Student: The target is a carboxypeptidase regulatory-like domain-containing protein from a Planctomycetaceae bacterium.

Target sequence: MRTLHLLAILSLLVFTGCHDPHVSGHVKFSDGTPLTGGVVILQNETSQGIGEIYPDGSFTMYQYKPGDGLKRGQYKGYISGAVIADDAGNTTSLIPAKYADMSASGITYDSDKDKGKLDIVIDAKPPN

Starting minibinder: DEEIRAAWRYMLEIQSAYLKNEDKRNAFLAADAAFVKDLIAYLRVQAGGPSEAQRRKLRRLRARYRRYRSRLQ

Structure prediction before any mutation:
């Protein structure tokens, strides 16, 4: 009888424990123009987050699918896929290359300090 | 998944060198964009649970990850 009650309690805890915090923000250039595409990546030793950037610069972090939030912790990040094909079909970046490099981007998120808000300012003007 | 983490670790290891090299920078940016697109598709299938169509899609994505890693080496 106690093992059945423990399994039921554990099942309830598993369901409630699957709801991770909401994390969202915007990516903008230094003049306030939104970055209109790309993906914000956050990673640490145990977890990862994906934030697809919409045309208004907004994004919401998820782990597997939109709406499942981001586990608490400290993360380093970078921006992937902020690129466009030129007339010759070559890939060129919309942002300085350092933002595609987790070691150089300066992008971090700390759940205790930032409390679900991650606003990123690209230290550059949008490309012409 | 261990294959995804290994692919990500490899991308992180080569980021700085490839981005500083003008001849390799755009190839890296294209490969990274393709990798992240496939990663998003893979995670969505994994979260949706196993149907036969989803299992087949997952096998194809895993094969692309293996080829992707091979091309960047």
């Amino acid at each position: 009888m106690r093992t059945l009650h423990l399994l039921a309690i554990l099942s309830l805890l598993v369901f409630t424990g699957c709801h991770d915090p909401h994390v969202s923000g915007h990516v903008k250039f230094s003049d306030g123009t939104p970055l209109t595409g790309g993906v914000v990546i956050l990673q640490n030793e145990t977890s990862q987050g994906i934030g697809e950037i919409y045309p208004d610069g907004s994004f919401t972090m998820y782990q597997y699918k939109p709406g499942d939030g981001l586990k608490r912790g400290q993360y380093k990040g970078y921006i992937s896929g902020a690129v466009i094909a030129d007339d010759a079909g070559n890939t060129t970046s919309l942002i300085p290359a350092k933002y595609a490099d987790m070691s150089a981007s300066g992008i971090t998120y700390d759940s205790d300090k930032d409390k679900g808000k991650l606003d990123i300012v690209i230290d550059a003007k949008p490309p012409n | 998944d261990e294959e995804i983490r290994a692919a990500w670790r490899y991308m992180l290891e080569i980021q700085s060198a490839y981005l500083k090299n003008e001849d390799k920078r755009n190839a890296f940016l294209a490969a990274d964009a393709a990798f992240v697109k496939d990663l998003i598709a893979y995670l969505r299938v994994q979260a949706g649970g196993p149907s036969e169509a989803q299992r087949r899609k997952l096998r194809r994505l895993r094969a692309r990850y293996r080829r992707y890693r091979s091309r960047l080496q």

Tutor: All structures and binding outcomes here are computer predictions, not measurements.

Student: What is the verdict on changing the binder's A to F at position 33?

Tutor: Very unfavourable; predicted binding falls sharply. A33, in helix 2, just grazes the target's S80 and G81. The mutant cannot be placed reliably on the target, perhaps because a ring is too big for that gap.

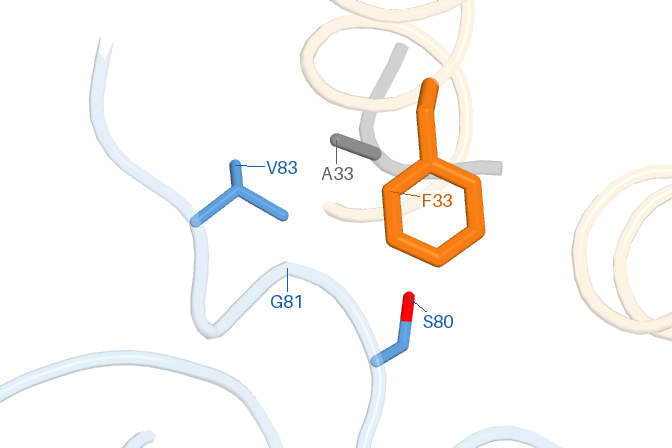
A to F at position 33 on the baseline pose near S80, G81 and V83, with the old side chain gray, the new orange and target residues blue. Throughout, dashed lines are the polar contacts of just the one model drawn; only those that persist from model to model count as bonds in the text.

Student: Is weaker binding predicted with V to A at position 36 and A to D at position 47?

Tutor: Yes, much weaker binding is predicted. In helix 2, V36 rests against the target's V39, I41 and S80, while A47 brushes Y64 and K65. No dependable binding mode remains. Lost hydrophobic packing or the new charge could be responsible.

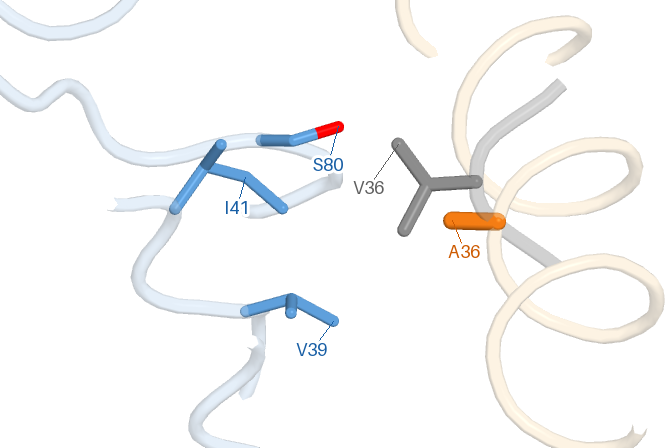
V to A at position 36 on the baseline pose, with the target's V39, I41 and S80.

Student: Does binding get worse or better with R to L at position 25?

Tutor: Much worse, by prediction. R25, in helix 2, only skims the target's A97, yet with leucine the complex becomes uncertain. So light a contact does not explain the loss.

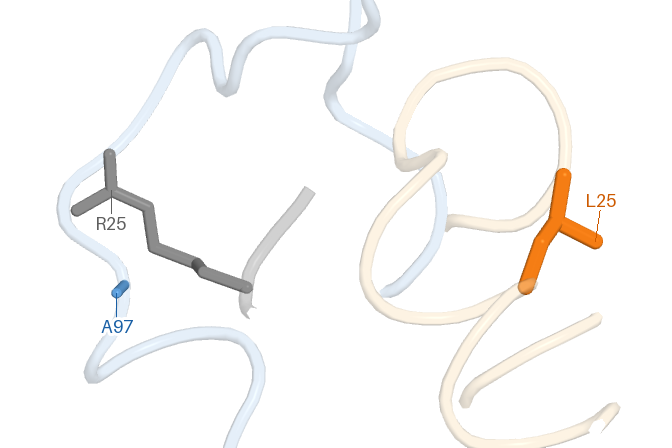
R to L at position 25 on the baseline pose, with the target's A97.

Student: Does L to F at position 19 raise, lower or preserve binding?

Tutor: It lowers computed binding greatly. L19, in helix 1, lies against the target's A100 and D101, and the mutant finds no convincing fit. Phenylalanine is also hydrophobic, so its size or flat shape may be the problem.

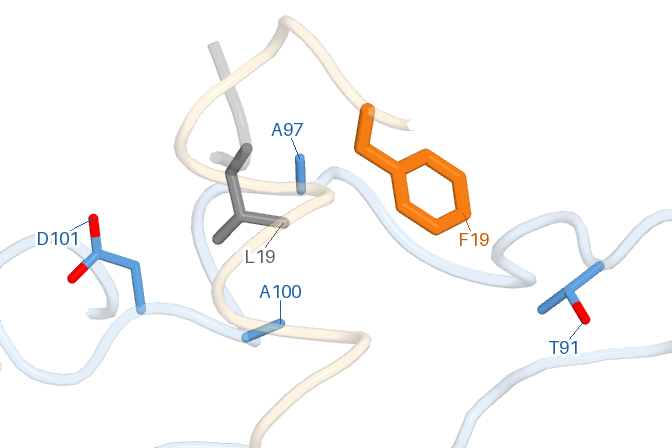
L to F at position 19 on the baseline pose, with the target's T91, A97, A100 and D101.

Student: Do Q to F at position 15 and I to F at position 40 push predicted affinity up or down?

Tutor: Far down, in the model, with no reliable placement. Q15, in helix 1, hydrogen-bonds to the target backbone at A100 and M102, which a phenylalanine side chain cannot do. I40, in helix 2, sits against the target's V39, I50 and E52, where a ring may crowd. Either mutation could be the cause.

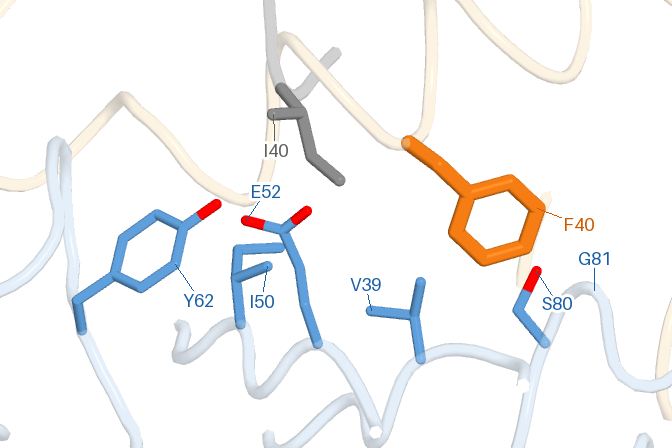
I to F at position 40 on the baseline pose, with the target's V39, I50, E52, Y62, S80 and G81.

Student: So if I introduce A to E at position 6, does binding go down?

Tutor: No, predicted binding goes up, and this mutant becomes the baseline. Neither residue at this helix 1 position keeps in contact with the target, so any benefit is presumably indirect, perhaps through the binder's charge.

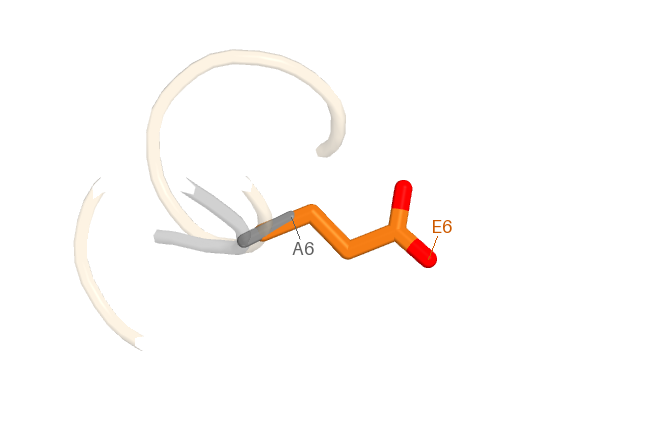
A to E at position 6, with no target residue close enough to show.

Student: What is the verdict on S to N at position 16 with I to Y at position 40?

Tutor: Strongly unfavourable; modelled binding drops and the arrangement becomes uncertain. S16, in helix 1, hydrogen-bonds to the target's D101 and S103, and the longer asparagine may not suit that spacing. Tyrosine again brings a ring to the patch by the target's V39. Their effects cannot be separated.

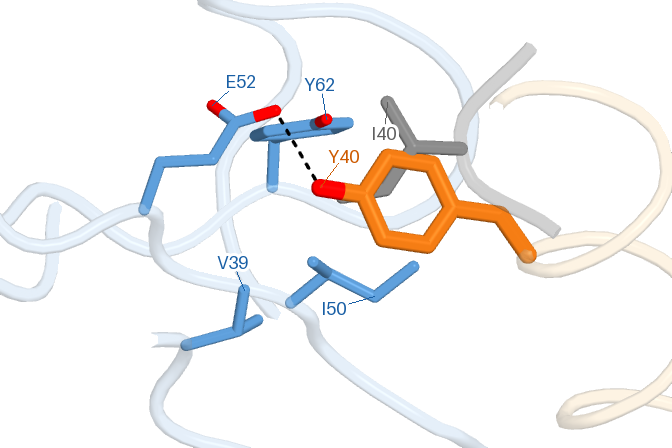
I to Y at position 40, with the target's V39, I50, E52 and Y62.

Student: Is weaker binding expected from Q to E at position 46?

Tutor: Yes, weaker binding is expected. This helix 2 position has no lasting target contact before or after. However, the binder's V36 loses the target's I41, and its A47 loses K65, so the added charge may shift how the helix sits.

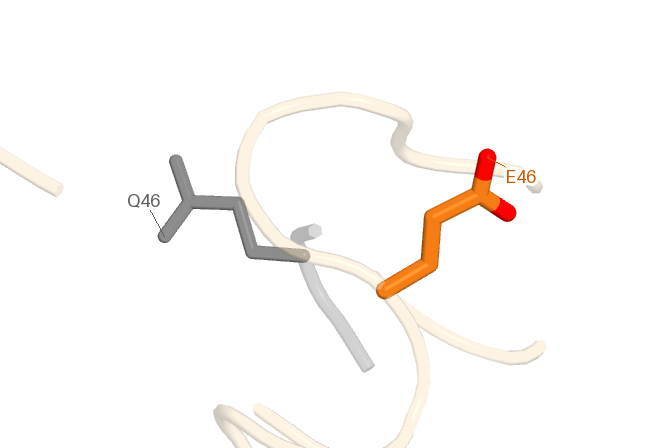
Q to E at position 46, with no target residue close enough to show.

Student: Is binding worse or better with N to D at position 21?

Tutor: Much worse, the prediction says. Neither side chain in this binder loop holds on to the target. Elsewhere, the binder's Q46 gains contact with the target's Y64, which does not account for the decline.

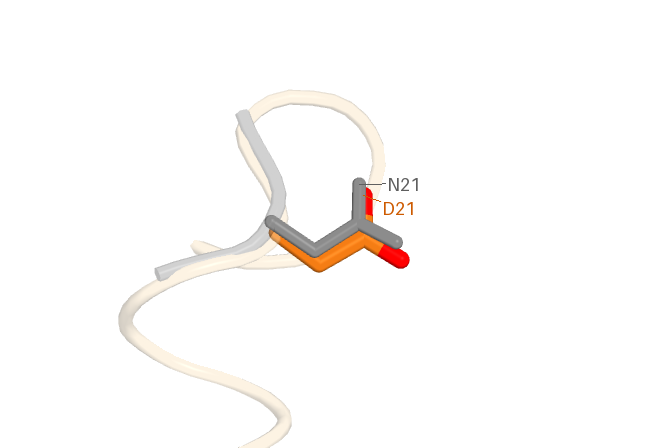
N to D at position 21, with no target residue close enough to show.

Student: Do R to Y at position 55 and K to E at position 57 raise, lower or preserve binding?

Tutor: They lower predicted binding a great deal. Both positions are in helix 3, without stable target contacts in either design. The pair makes the binder more negative and might disturb its fold, but the interface offers no explanation.

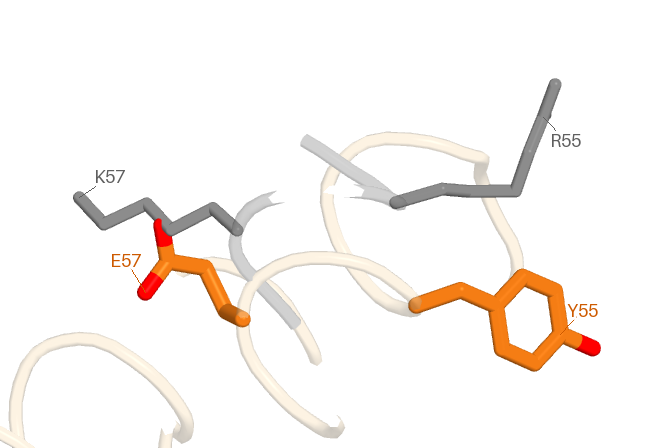
R to Y at position 55 and K to E at position 57, with no target residue close enough to show.

Student: Which way does R to M at position 44 push predicted affinity?

Tutor: Steeply down, as computed. R44, in helix 2, forms a salt bridge with the target's E52 and leans on P66. Methionine is long but uncharged, and the mutant has no trustworthy placement, which suggests the salt bridge matters.

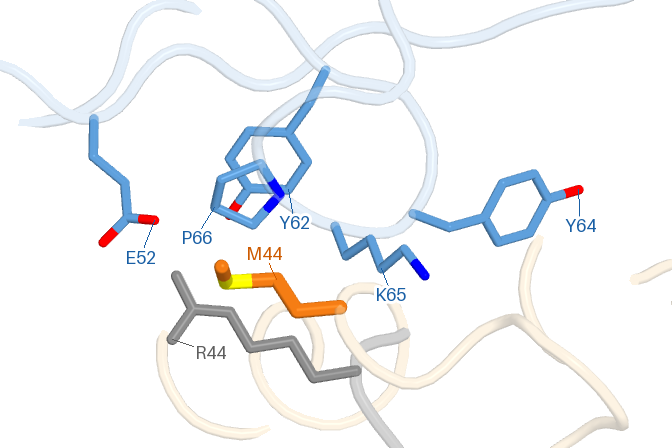
R to M at position 44 on the baseline pose, with the target's E52, Y62, Y64, K65 and P66.

Student: If I introduce P to A at position 50 and S to T at position 51, does binding go down?

Tutor: Yes, it is predicted to drop. These binder loop positions make no consistent target contact in either version. Losing proline's rigidity could loosen the turn into helix 3, though neither mutation is tested alone.

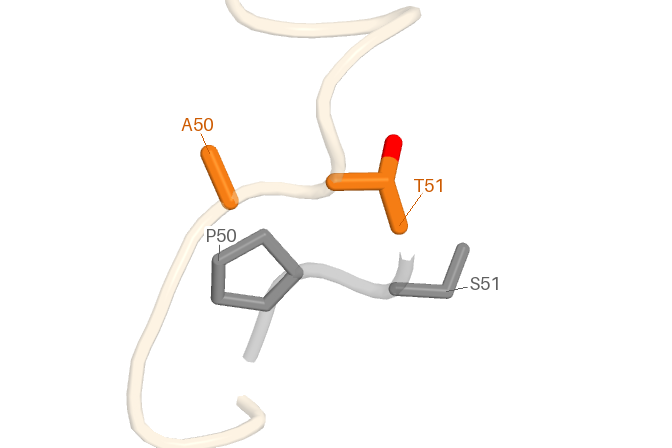
P to A at position 50 and S to T at position 51, with the old binder overlaid on the new pose and no target residue close enough to show.

Student: What verdict goes to D to S at position 32 with R to K at position 44?

Tutor: Very unfavourable; expected binding plunges, leaving no clear binding mode. D32, in helix 2, hydrogen-bonds to the target's S80, and serine may be too short. Lysine keeps the charge at 44 but may not reproduce arginine's pairing with the target's E52. Either could explain the loss.

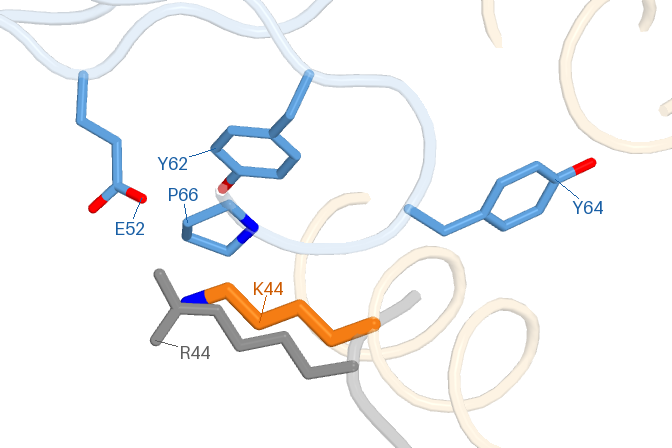
R to K at position 44 on the baseline pose, with the target's E52, Y62, Y64 and P66.

Student: Is weaker binding predicted from N to D at position 21 with D to W at position 38?

Tutor: No, far better binding is predicted, and this becomes the baseline. Neither position contacts the target steadily, before or after. The binder's D32 now also packs against the target's S80, while its N26 lets go of T91 and its V36 of I41. Since D21 alone fares badly, adding W38 in helix 2 makes the difference, perhaps by steadying the binder's fold. Whether it needs D21 is unknown.

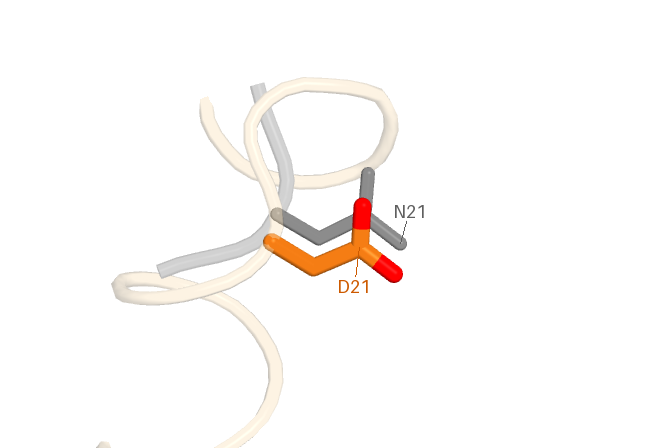
N to D at position 21, with no target residue close enough to show.

Student: Does binding get worse or better with I to D at position 40?

Tutor: Worse, according to the model. I40 packs against the target's V39 and E52. Aspartate hydrogen-bonds to the target's Y62, and the binder's L43 and R44 gain contact with Y62 and P66 respectively. But it also puts a negative charge beside E52, and that repulsion, with the lost packing, probably outweighs the gains.

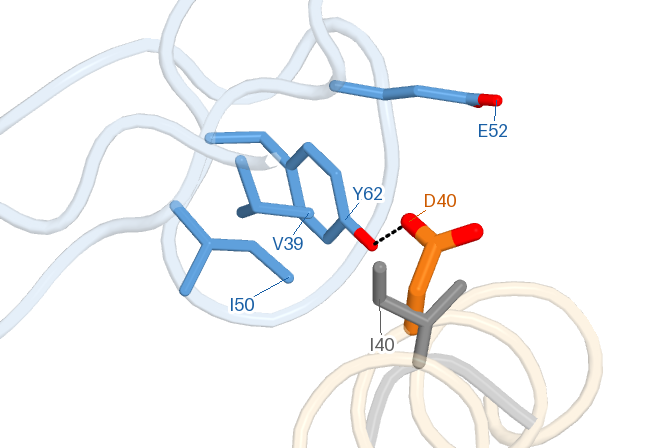
I to D at position 40, with the target's V39, I50, E52 and Y62.

Student: Do A to S at position 17 and Y to L at position 68 raise, lower or preserve binding?

Tutor: They roughly preserve predicted binding, so the baseline stays. These positions, in helices 1 and 3, have no regular target contact either way. The binder's D32 loses its packing against the target's S80, at little apparent cost.

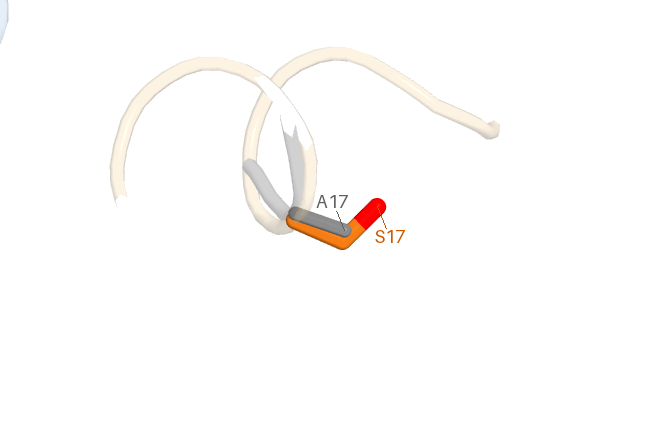
A to S at position 17, with no target residue close enough to show.

Student: Which design is best overall?

Tutor: The one carrying A to E at position 6, N to D at position 21 and D to W at position 38. It is predicted to bind far better than the start, with a confidently modelled interface.

Final sequence: DEEIREAWRYMLEIQSAYLKDEDKRNAFLAADAAFVKWLIAYLRVQAGGPSEAQRRKLRRLRARYRRYRSRLQ

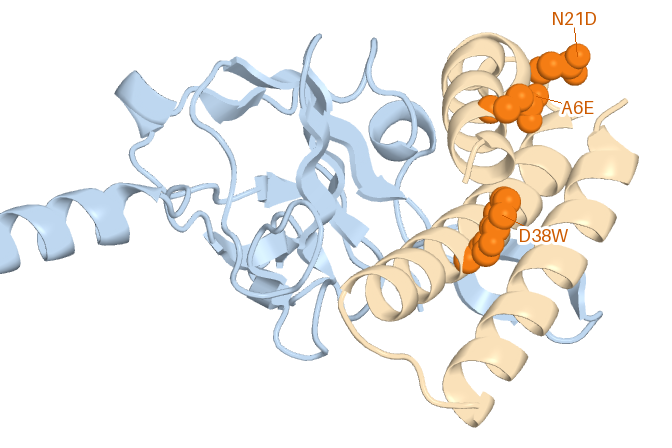
The whole final complex, with the target pale blue, the binder pale orange and side chains differing from the start as orange spheres.

Student: What does this target want from a binder?

Tutor: The predictions favour keeping the contact faces of the first two helices. In helix 1, W8, L12 and L19 provide hydrophobic packing against the target's Q48, Y78 and A100, while polar Q15 and S16 hydrogen-bond along the target's A100 to S103 stretch. In helix 2, D32 accepts a hydrogen bond from S80, aliphatic V36 and I40 cover V39, L43 and A47 meet Y64 and K65, and positive R44 pairs with E52.

They disfavour phenylalanine at binder positions 19 and 33, a negative charge at 40 or 46, and losing the charge at 44. Rings at 40 look doubtful too, though they appear only alongside other mutations. The predicted gains come from positions without direct contacts, but so do several losses, so the rest of the binder deserves as much care as its interface.